# Tuning a minibinder against ThiS

The target is ThiS from Paracoccus, a small sulfur carrier in thiamine biosynthesis. Nothing here rests on binding measurements: every structure and outcome is a prediction.

Target sequence: MNIILNGTRRAVSGPTVADVLAEIGLGEVKVATALNGEFLPAGLRATTAISDGDALEALSSMQGG

Starting binder, 93 residues: MSEEERRRTDFEVASGVIIYLDNLIEGFGLTEGQSISLETQIFHAAWDYAAKHNVMPDSSKDRKRLIETIEEYFDKFSDEVKAIARRVLEKLQ

A model of the two together, with the target as the first chain:
Amino acid sequence: MNIILNGTRRAVSGPTVADVLAEIGLGEVKVATALNGEFLPAGLRATTAISDGDALEALSSMQGG
Amino acid sequence: MSEEERRRTDFEVASGVIIYLDNLIEGFGLTEGQSISLETQIFHAAWDYAAKHNVMPDSSKDRKRLIETIEEYFDKFSDEVKAIARRVLEKLQ
Repeated sequence: MNIILNGTRRAVSGPTVADVLAEIGLGEVKVATALNGEFLPAGLRATTAISDGDALEALSSMQGG
Repeated sequence: MSEEERRRTDFEVASGVIIYLDNLIEGFGLTEGQSISLETQIFHAAWDYAAKHNVMPDSSKDRKRLIETIEEYFDKFSDEVKAIARRVLEKLQ
């Protein structure tokens, strides 16, 4: 499926937000997430489905180190 | 600054606060439900805090903003989240 990840189109498999984060290399990174403009707490990511065309934002406060 | 830019800035500020909070509470032994409630209520408070005080993203200030958010919005939290928020403030002394 294709989603909008941080404003950029990205092909992902899903089926959940947690699975998408793992696919893009952020599975072990502390991030804040929003799905379609709504905050998504970390504890709900594994049970939240992602669909074609969804907008996912994943922000980290530290990008390097 | 456009309304969209302000909302994006507020989202970025609140995100930094919530990531700082997530690192802080790793040893608290919270249930998944407690963590969900805490993160949700603190994120929304931090967003309102950022909008009210016209703050800009700055990760060096996440600790200060977390403290101020909890203090200013404490009465709006659920009783369960109030108890956890007190533990957060105690840890940040």

The site centres on a largely nonpolar strand surface formed by target Val31 to Ala34 and Leu59. Beside it lie target Phe39, Pro41 and a short helix from Ala42 to Leu44, while Lys30 and Glu57 supply charges. The binder's first helix covers the strands, and its second meets the stretch from target Phe39 to Leu44.

Each variant is built on and compared with the baseline, the best design so far.

## 1. R8K, I18R, D22A and F43V

In the starting binder, Arg8 forms a salt bridge with target Glu57, and Asp22 grazes target Lys30. Binder Ile18 and Phe43 both meet target Phe39, with Ile18 also reaching Ala32.

The variant ranks far worse and yields no reliable bound structure. Putting a charge into the nonpolar contact at position 18 is a plausible cause, but the changes cannot be separated.

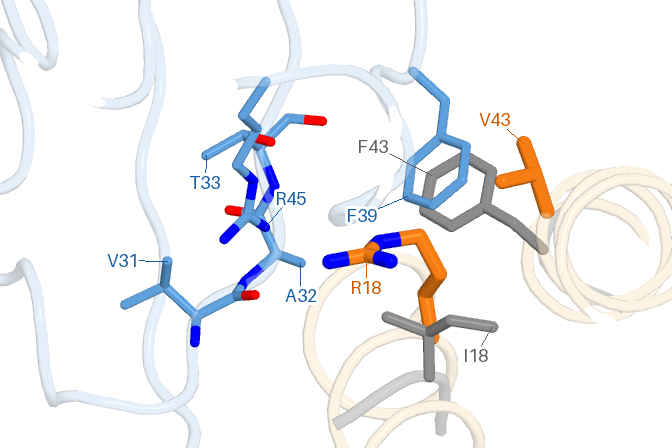
I18R and F43V overlaid on the baseline near target Ala32 and Phe39, with old side chains gray, new ones orange and target residues blue. Throughout, dashed lines are the polar contacts of just the one model drawn; the text follows the consensus of the predictions, so the two can differ.

## 2. I19V and N23T

On the binder's first helix, Ile19 rests against target Val31, Ala32, Ser60 and Ser61, and Asn23 against target Lys30.

The ranking is essentially unchanged, so the baseline stays. Binder Val19 trades target Ala32 for Lys30, which Thr23 also touches. Both positions seem to tolerate these compact replacements.

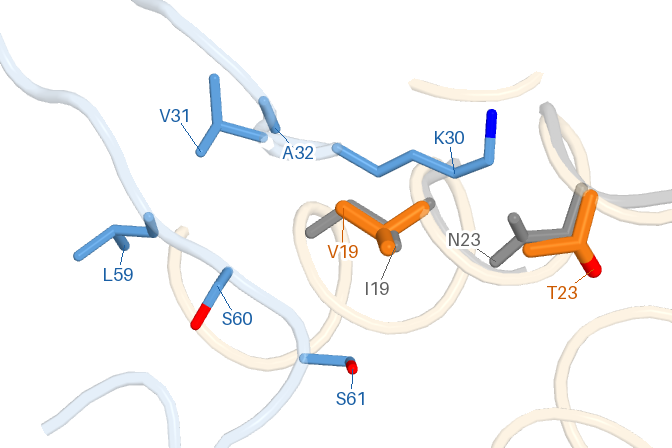
I19V and N23T beside target Lys30, Val31, Ala32 and Ser61.

## 3. R8V, S15K, I18W and I36Y

Binder Arg8 pairs with target Glu57, Ser15 touches target Leu59, and Ile18 meets target Ala32 and Phe39. On the second helix, Ile36 covers target Pro41, Gly43 and Leu44.

This set ranks far worse, with no dependable placement. Valine cannot keep the salt bridge, and the three larger side chains may crowd the interface.

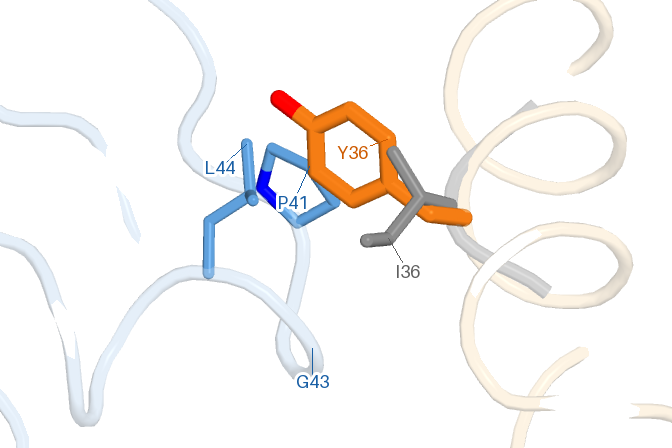
I36Y overlaid on the baseline near target Pro41, Gly43 and Leu44.

## 4. I19V and E39L

Binder Ile19 sits on the target's strands. Binder Glu39 lies against target Phe39 and hydrogen-bonds to the backbone of Ala42.

The pair ranks far worse, and its position on the target is uncertain. Since I19V is tolerated in variant 2, suspicion falls on leucine, whose side chain cannot hydrogen-bond.

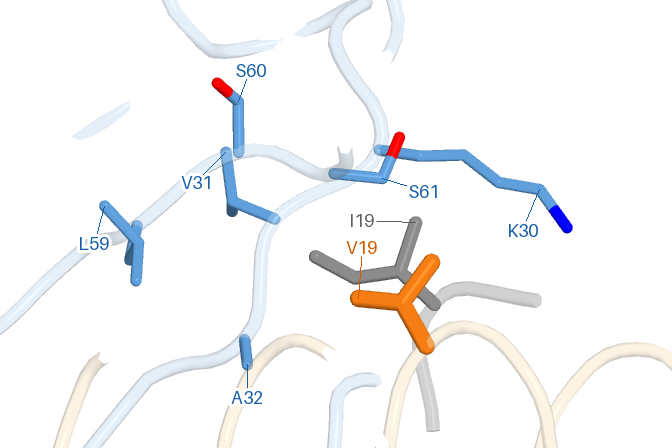
I19V among target Val31, Ala32, Ser60 and Ser61.

## 5. E32I and E39V

Both glutamates belong to the binder's second helix, where Glu32 touches target Gly43 and Glu39 bonds to target Ala42.

Again the result ranks far worse, without a trustworthy complex. Removal of the Glu39 carboxylate is the feature shared with variant 4, though E32I could contribute.

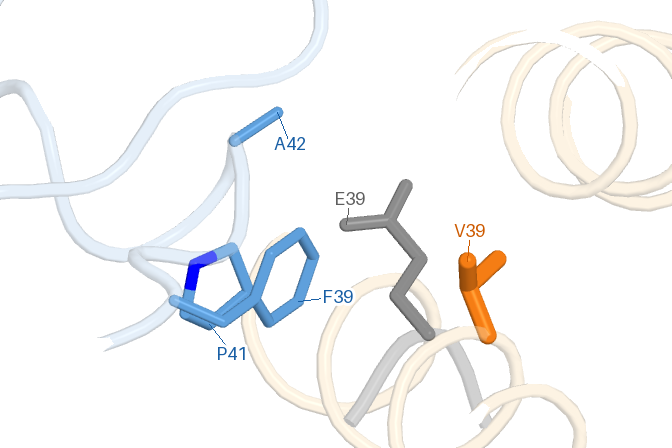
E39V overlaid on the baseline near target Phe39, Pro41 and Ala42.

## 6. S15E and E32K

Binder Ser15, next to target Leu59, gains a charge, while binder Glu32, next to target Gly43, has its charge reversed.

The design ranks far worse and finds no clear way to dock. Position 15 faces nonpolar strand residues, where a glutamate would probably lose water without gaining a partner. The share due to E32K is unknown.

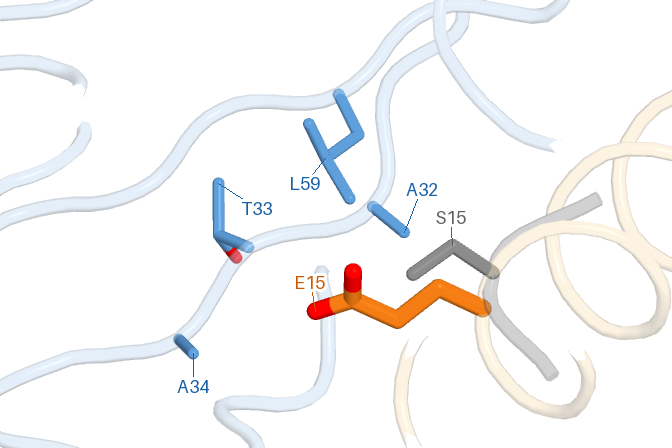
S15E facing target Ala32, Thr33, Ala34 and Leu59.

## 7. I19T and E39D

Binder Ile19, against target Val31 and Ala32, becomes more polar. Binder Glu39, bonded to target Ala42, keeps its charge but loses a methylene group.

Together they rank far worse, leaving the bound arrangement unresolved. Aspartate may be too short to reach the backbone, or threonine may suit the nonpolar patch poorly.

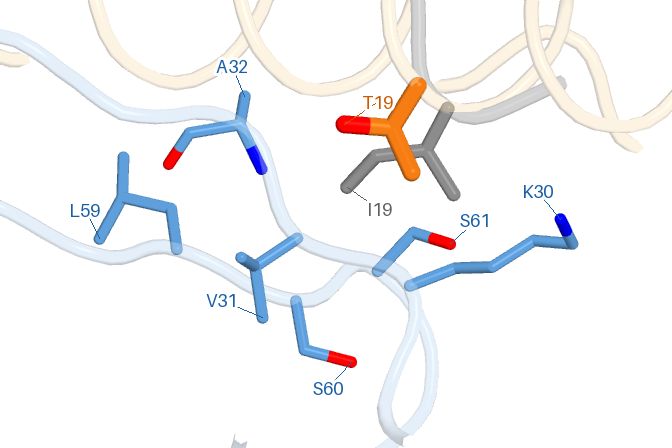
I19T overlaid on the baseline near target Val31, Ala32 and Ser61.

## 8. D10A and S15M

Binder Asp10 has no lasting contact with the target, and Ser15 touches only target Leu59.

This variant ranks better and becomes the baseline. Binder Met15 spreads across target Ala32, Thr33, Phe39 and Leu59, although binder Phe11 loses target Glu57 and Leu59. A flexible nonpolar side chain probably fills space that serine leaves empty. Alanine may also help by favoring the helix, so neither change earns sole credit.

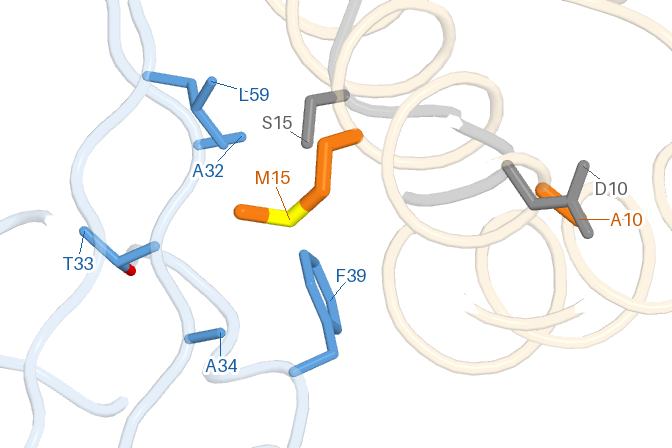
S15M and D10A with target Ala32, Thr33, Phe39 and Leu59.

## 9. M15K and I19V

Binder Met15 and Ile19 lie a helical turn apart, both touching target Ala32.

With these changes the design ranks far worse and cannot be placed reliably. Given the earlier tolerance of I19V, lysine is the likelier cause: it resembles methionine in length but brings a charge to a nonpolar surface.

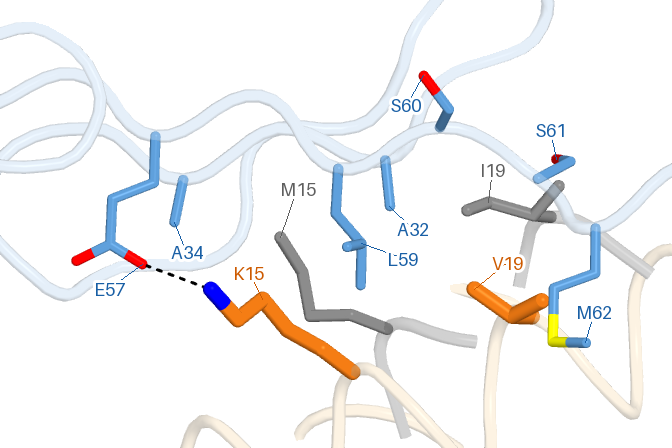
M15K and I19V near target Ala32, Ala34, Leu59 and Ser61.

## 10. I36V and E39Q

Binder Ile36 covers target Pro41, Gly43 and Leu44, near the hydrogen bond from binder Glu39 to target Ala42.

The variant ranks worse. Val36 keeps the same partners, whereas Gln39 stays against target Phe39 but loses the hydrogen bond. A new salt bridge between binder Asp22 and target Lys30 does not compensate. The neutral amide is probably a poorer acceptor here than the carboxylate.

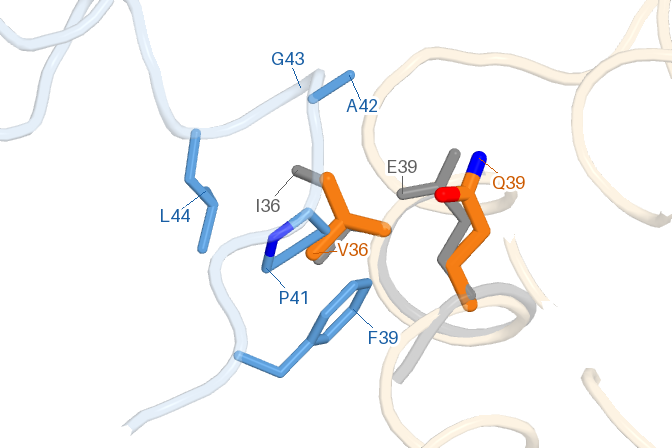
I36V and E39Q beside target Phe39, Pro41, Ala42 and Leu44.

## 11. A10D, V55L, K64E and E90A

None of these binder residues steadily touches the target. Ala10 is in the first helix, Val55 in a loop, Lys64 in the third helix and Glu90 in the fourth.

The combination ranks far worse. The replacements also make no steady contact, yet binder Glu39 loses its bond to target Ala42. An indirect effect on the fold is possible, but the contacts do not reveal the cause.

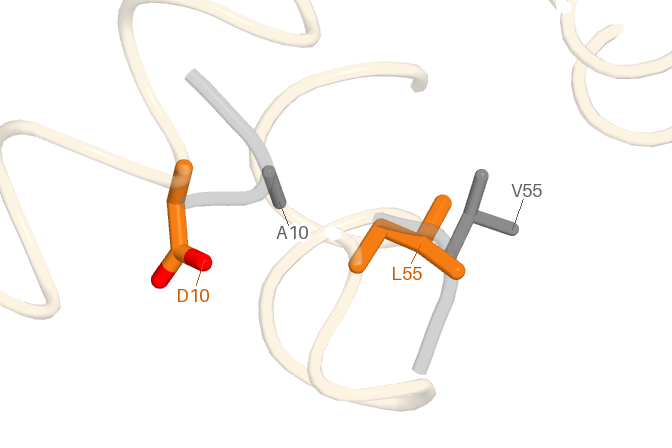
A10D and V55L, with no target residue near enough to draw.

## 12. I19V and S59R

Binder Ile19 contacts target Val31, Ala32, Ser60 and Ser61. Ser59, on the binder's third helix, only brushes the target's terminal Gly64 and Gly65.

The pair ranks better, and both changes enter the baseline. Binder Arg59 lies against target Leu59 and hydrogen-bonds to the backbone of Ser60, while Val19 meets target Ala32, Leu59 and Ser61. Binder Phe11, Met15 and Ile18 gain contact with target Gly37, Ala34 and Ala32, respectively. Arginine's reach is the likely benefit, though it is not tested alone.

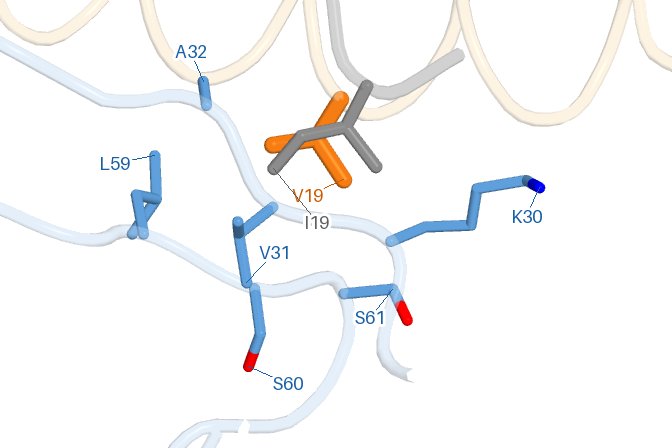
I19V beside target Ala32, Leu59 and Ser61.

## 13. T9A, I18V, V19I and V55L

Binder Ile18 spans target Ala32 and Phe39, and Val19 sits on the neighboring strand surface. Binder Thr9 and Val55 have no regular target partner.

This design ranks far worse. Val18 loses target Ala32, while Ile19 touches target Val31, Ala32, Leu59 and Ser60. Thinner packing at position 18 may matter, as may V55L, which also appears in variant 11.

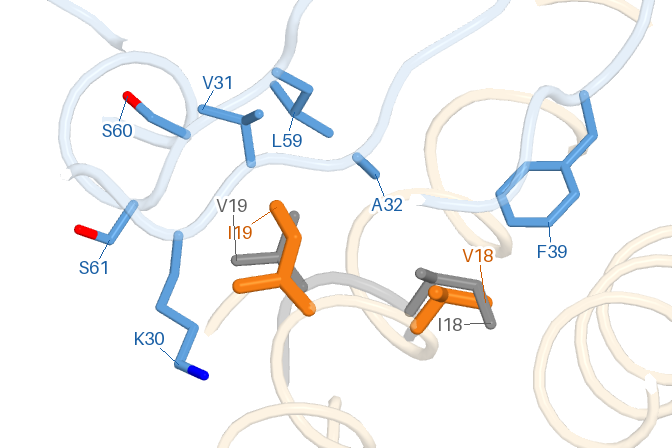
V19I and I18V near target Val31, Ala32, Phe39 and Leu59.

## 14. E26Y and F43V

From a binder loop, Glu26 forms a salt bridge with target Lys30. Binder Phe43 leans on target Phe39.

Changing both ranks far worse. Each replacement keeps its neighbor, but the salt bridge disappears and binder Phe11 loses target Gly37. The missing charge pair, the loss of an aromatic ring, or both could be responsible.

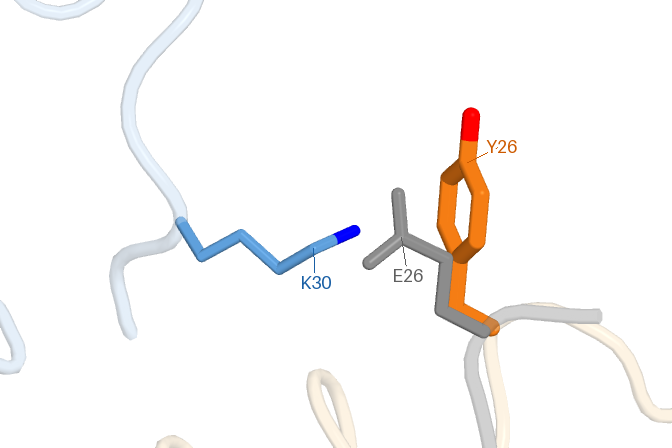
E26Y next to target Lys30.

## 15. D22H and E39S

Binder Asp22 makes only glancing contact with target Lys30 and Val31, while Glu39 supplies the bond to target Ala42.

The variant ranks far worse. His22 has no steady partner, and Ser39 touches target Phe39 without making the hydrogen bond. Serine is probably too short to reach.

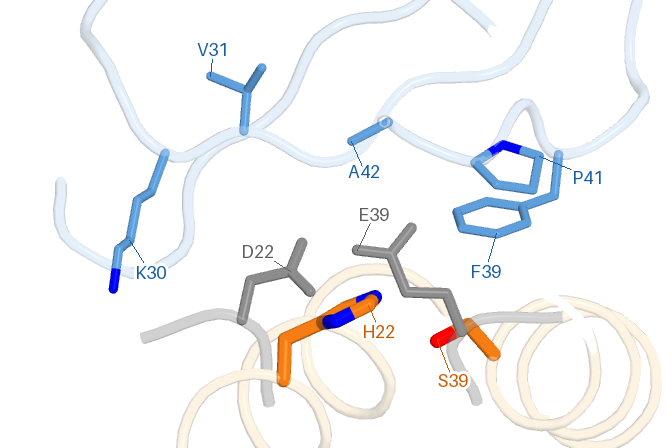
E39S and D22H with target Lys30, Val31, Phe39 and Ala42.

## 16. T9A, N23I, E32V and T40I

Binder Asn23 touches target Lys30, Glu32 meets target Gly43, and Thr40 skims target Phe39 and Pro41. Binder Thr9 makes no consistent contact.

The set ranks better, and all four changes carry forward. Binder Ile40 and Glu39 now both press on target Pro41, Ile23 keeps target Lys30, and Val32 hardly reaches target Gly43. Added nonpolar cover for the proline ring and the lysine's carbon chain may explain the gain, but no change is isolated.

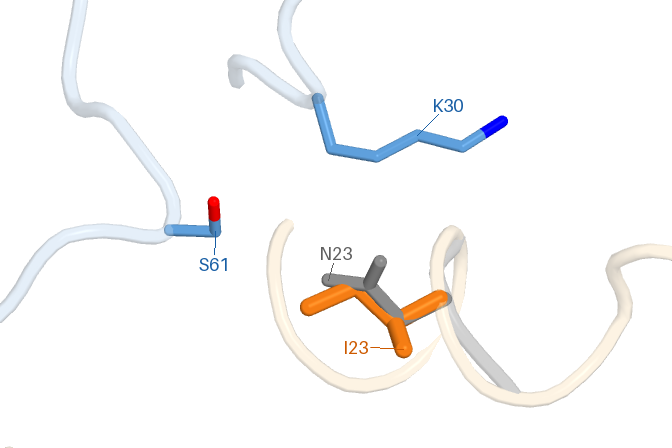
N23I beside target Lys30 and Ser61.

## 17. F43H and R59Y

Binder Phe43 meets target Phe39, and binder Arg59 engages target Leu59 and the Ser60 backbone.

This pair ranks far worse, with no convincing bound model. Histidine is more polar than phenylalanine, and tyrosine is unlikely to reproduce arginine's bonding geometry. Either could account for the drop.

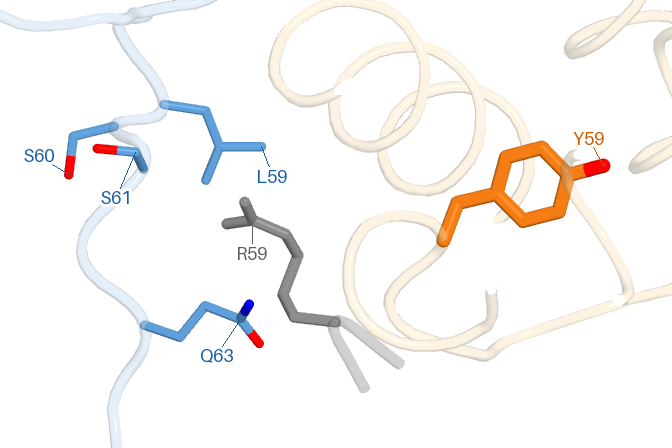
R59Y overlaid on the baseline near target Leu59, Ser60, Ser61 and Gln63.

## 18. I36P and F43Y

On the binder's second helix, Ile36 covers target Pro41, Gly43 and Leu44, and Phe43 adjoins target Phe39.

The result ranks far worse, and its docking is unsettled. Proline lacks the backbone NH used in helical hydrogen bonds and may distort this helix, although tyrosine's added hydroxyl could also interfere.

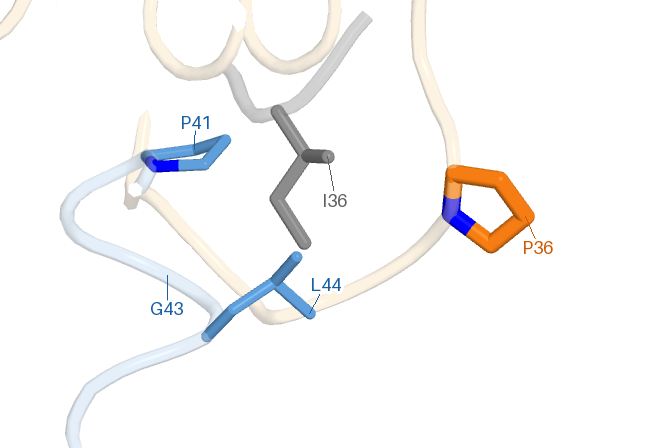
I36P overlaid on the baseline near target Pro41, Gly43 and Leu44.

## The final design

The best design is variant 16, which ranks far better than the start and has a confidently predicted interface. It carries T9A, D10A, S15M, I19V, N23I, E32V, T40I and S59R.

Final sequence: MSEEERRRAAFEVAMGVIVYLDILIEGFGLTVGQSISLEIQIFHAAWDYAAKHNVMPDRSKDRKRLIETIEEYFDKFSDEVKAIARRVLEKLQ

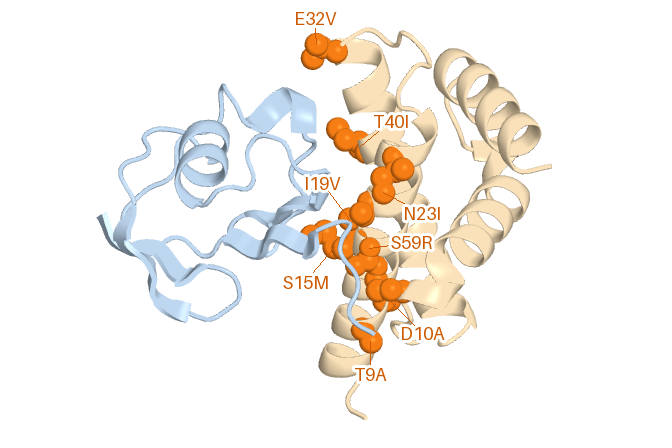
The final complex, with the target pale blue, the binder pale orange and side chains that differ from the start as orange spheres.

## What ThiS wants from a binder

The predictions favor nonpolar side chains over the target's strands: binder Phe11, Met15, Ile18 and Val19, with Ile23 alongside at target Lys30. Around target Phe39 and Pro41, they favor binder Ile36, Ile40 and Phe43 on an intact helix.

Long polar side chains complete the modelled interface. Binder Glu39 bonds to the backbone of target Ala42, Arg59 bonds to that of target Ser60, and Arg8 pairs with target Glu57. Glu39 has the most support, since every variant replacing it ranks worse or far worse, even with aspartate or glutamine.

Because the changes come in groups, single-position lessons remain inferences. With that caution, the predictions argue against charge at binder position 15, replacing Ile18, Glu39 or Phe43, placing proline in the second helix, and assuming that residues outside the interface are free to change.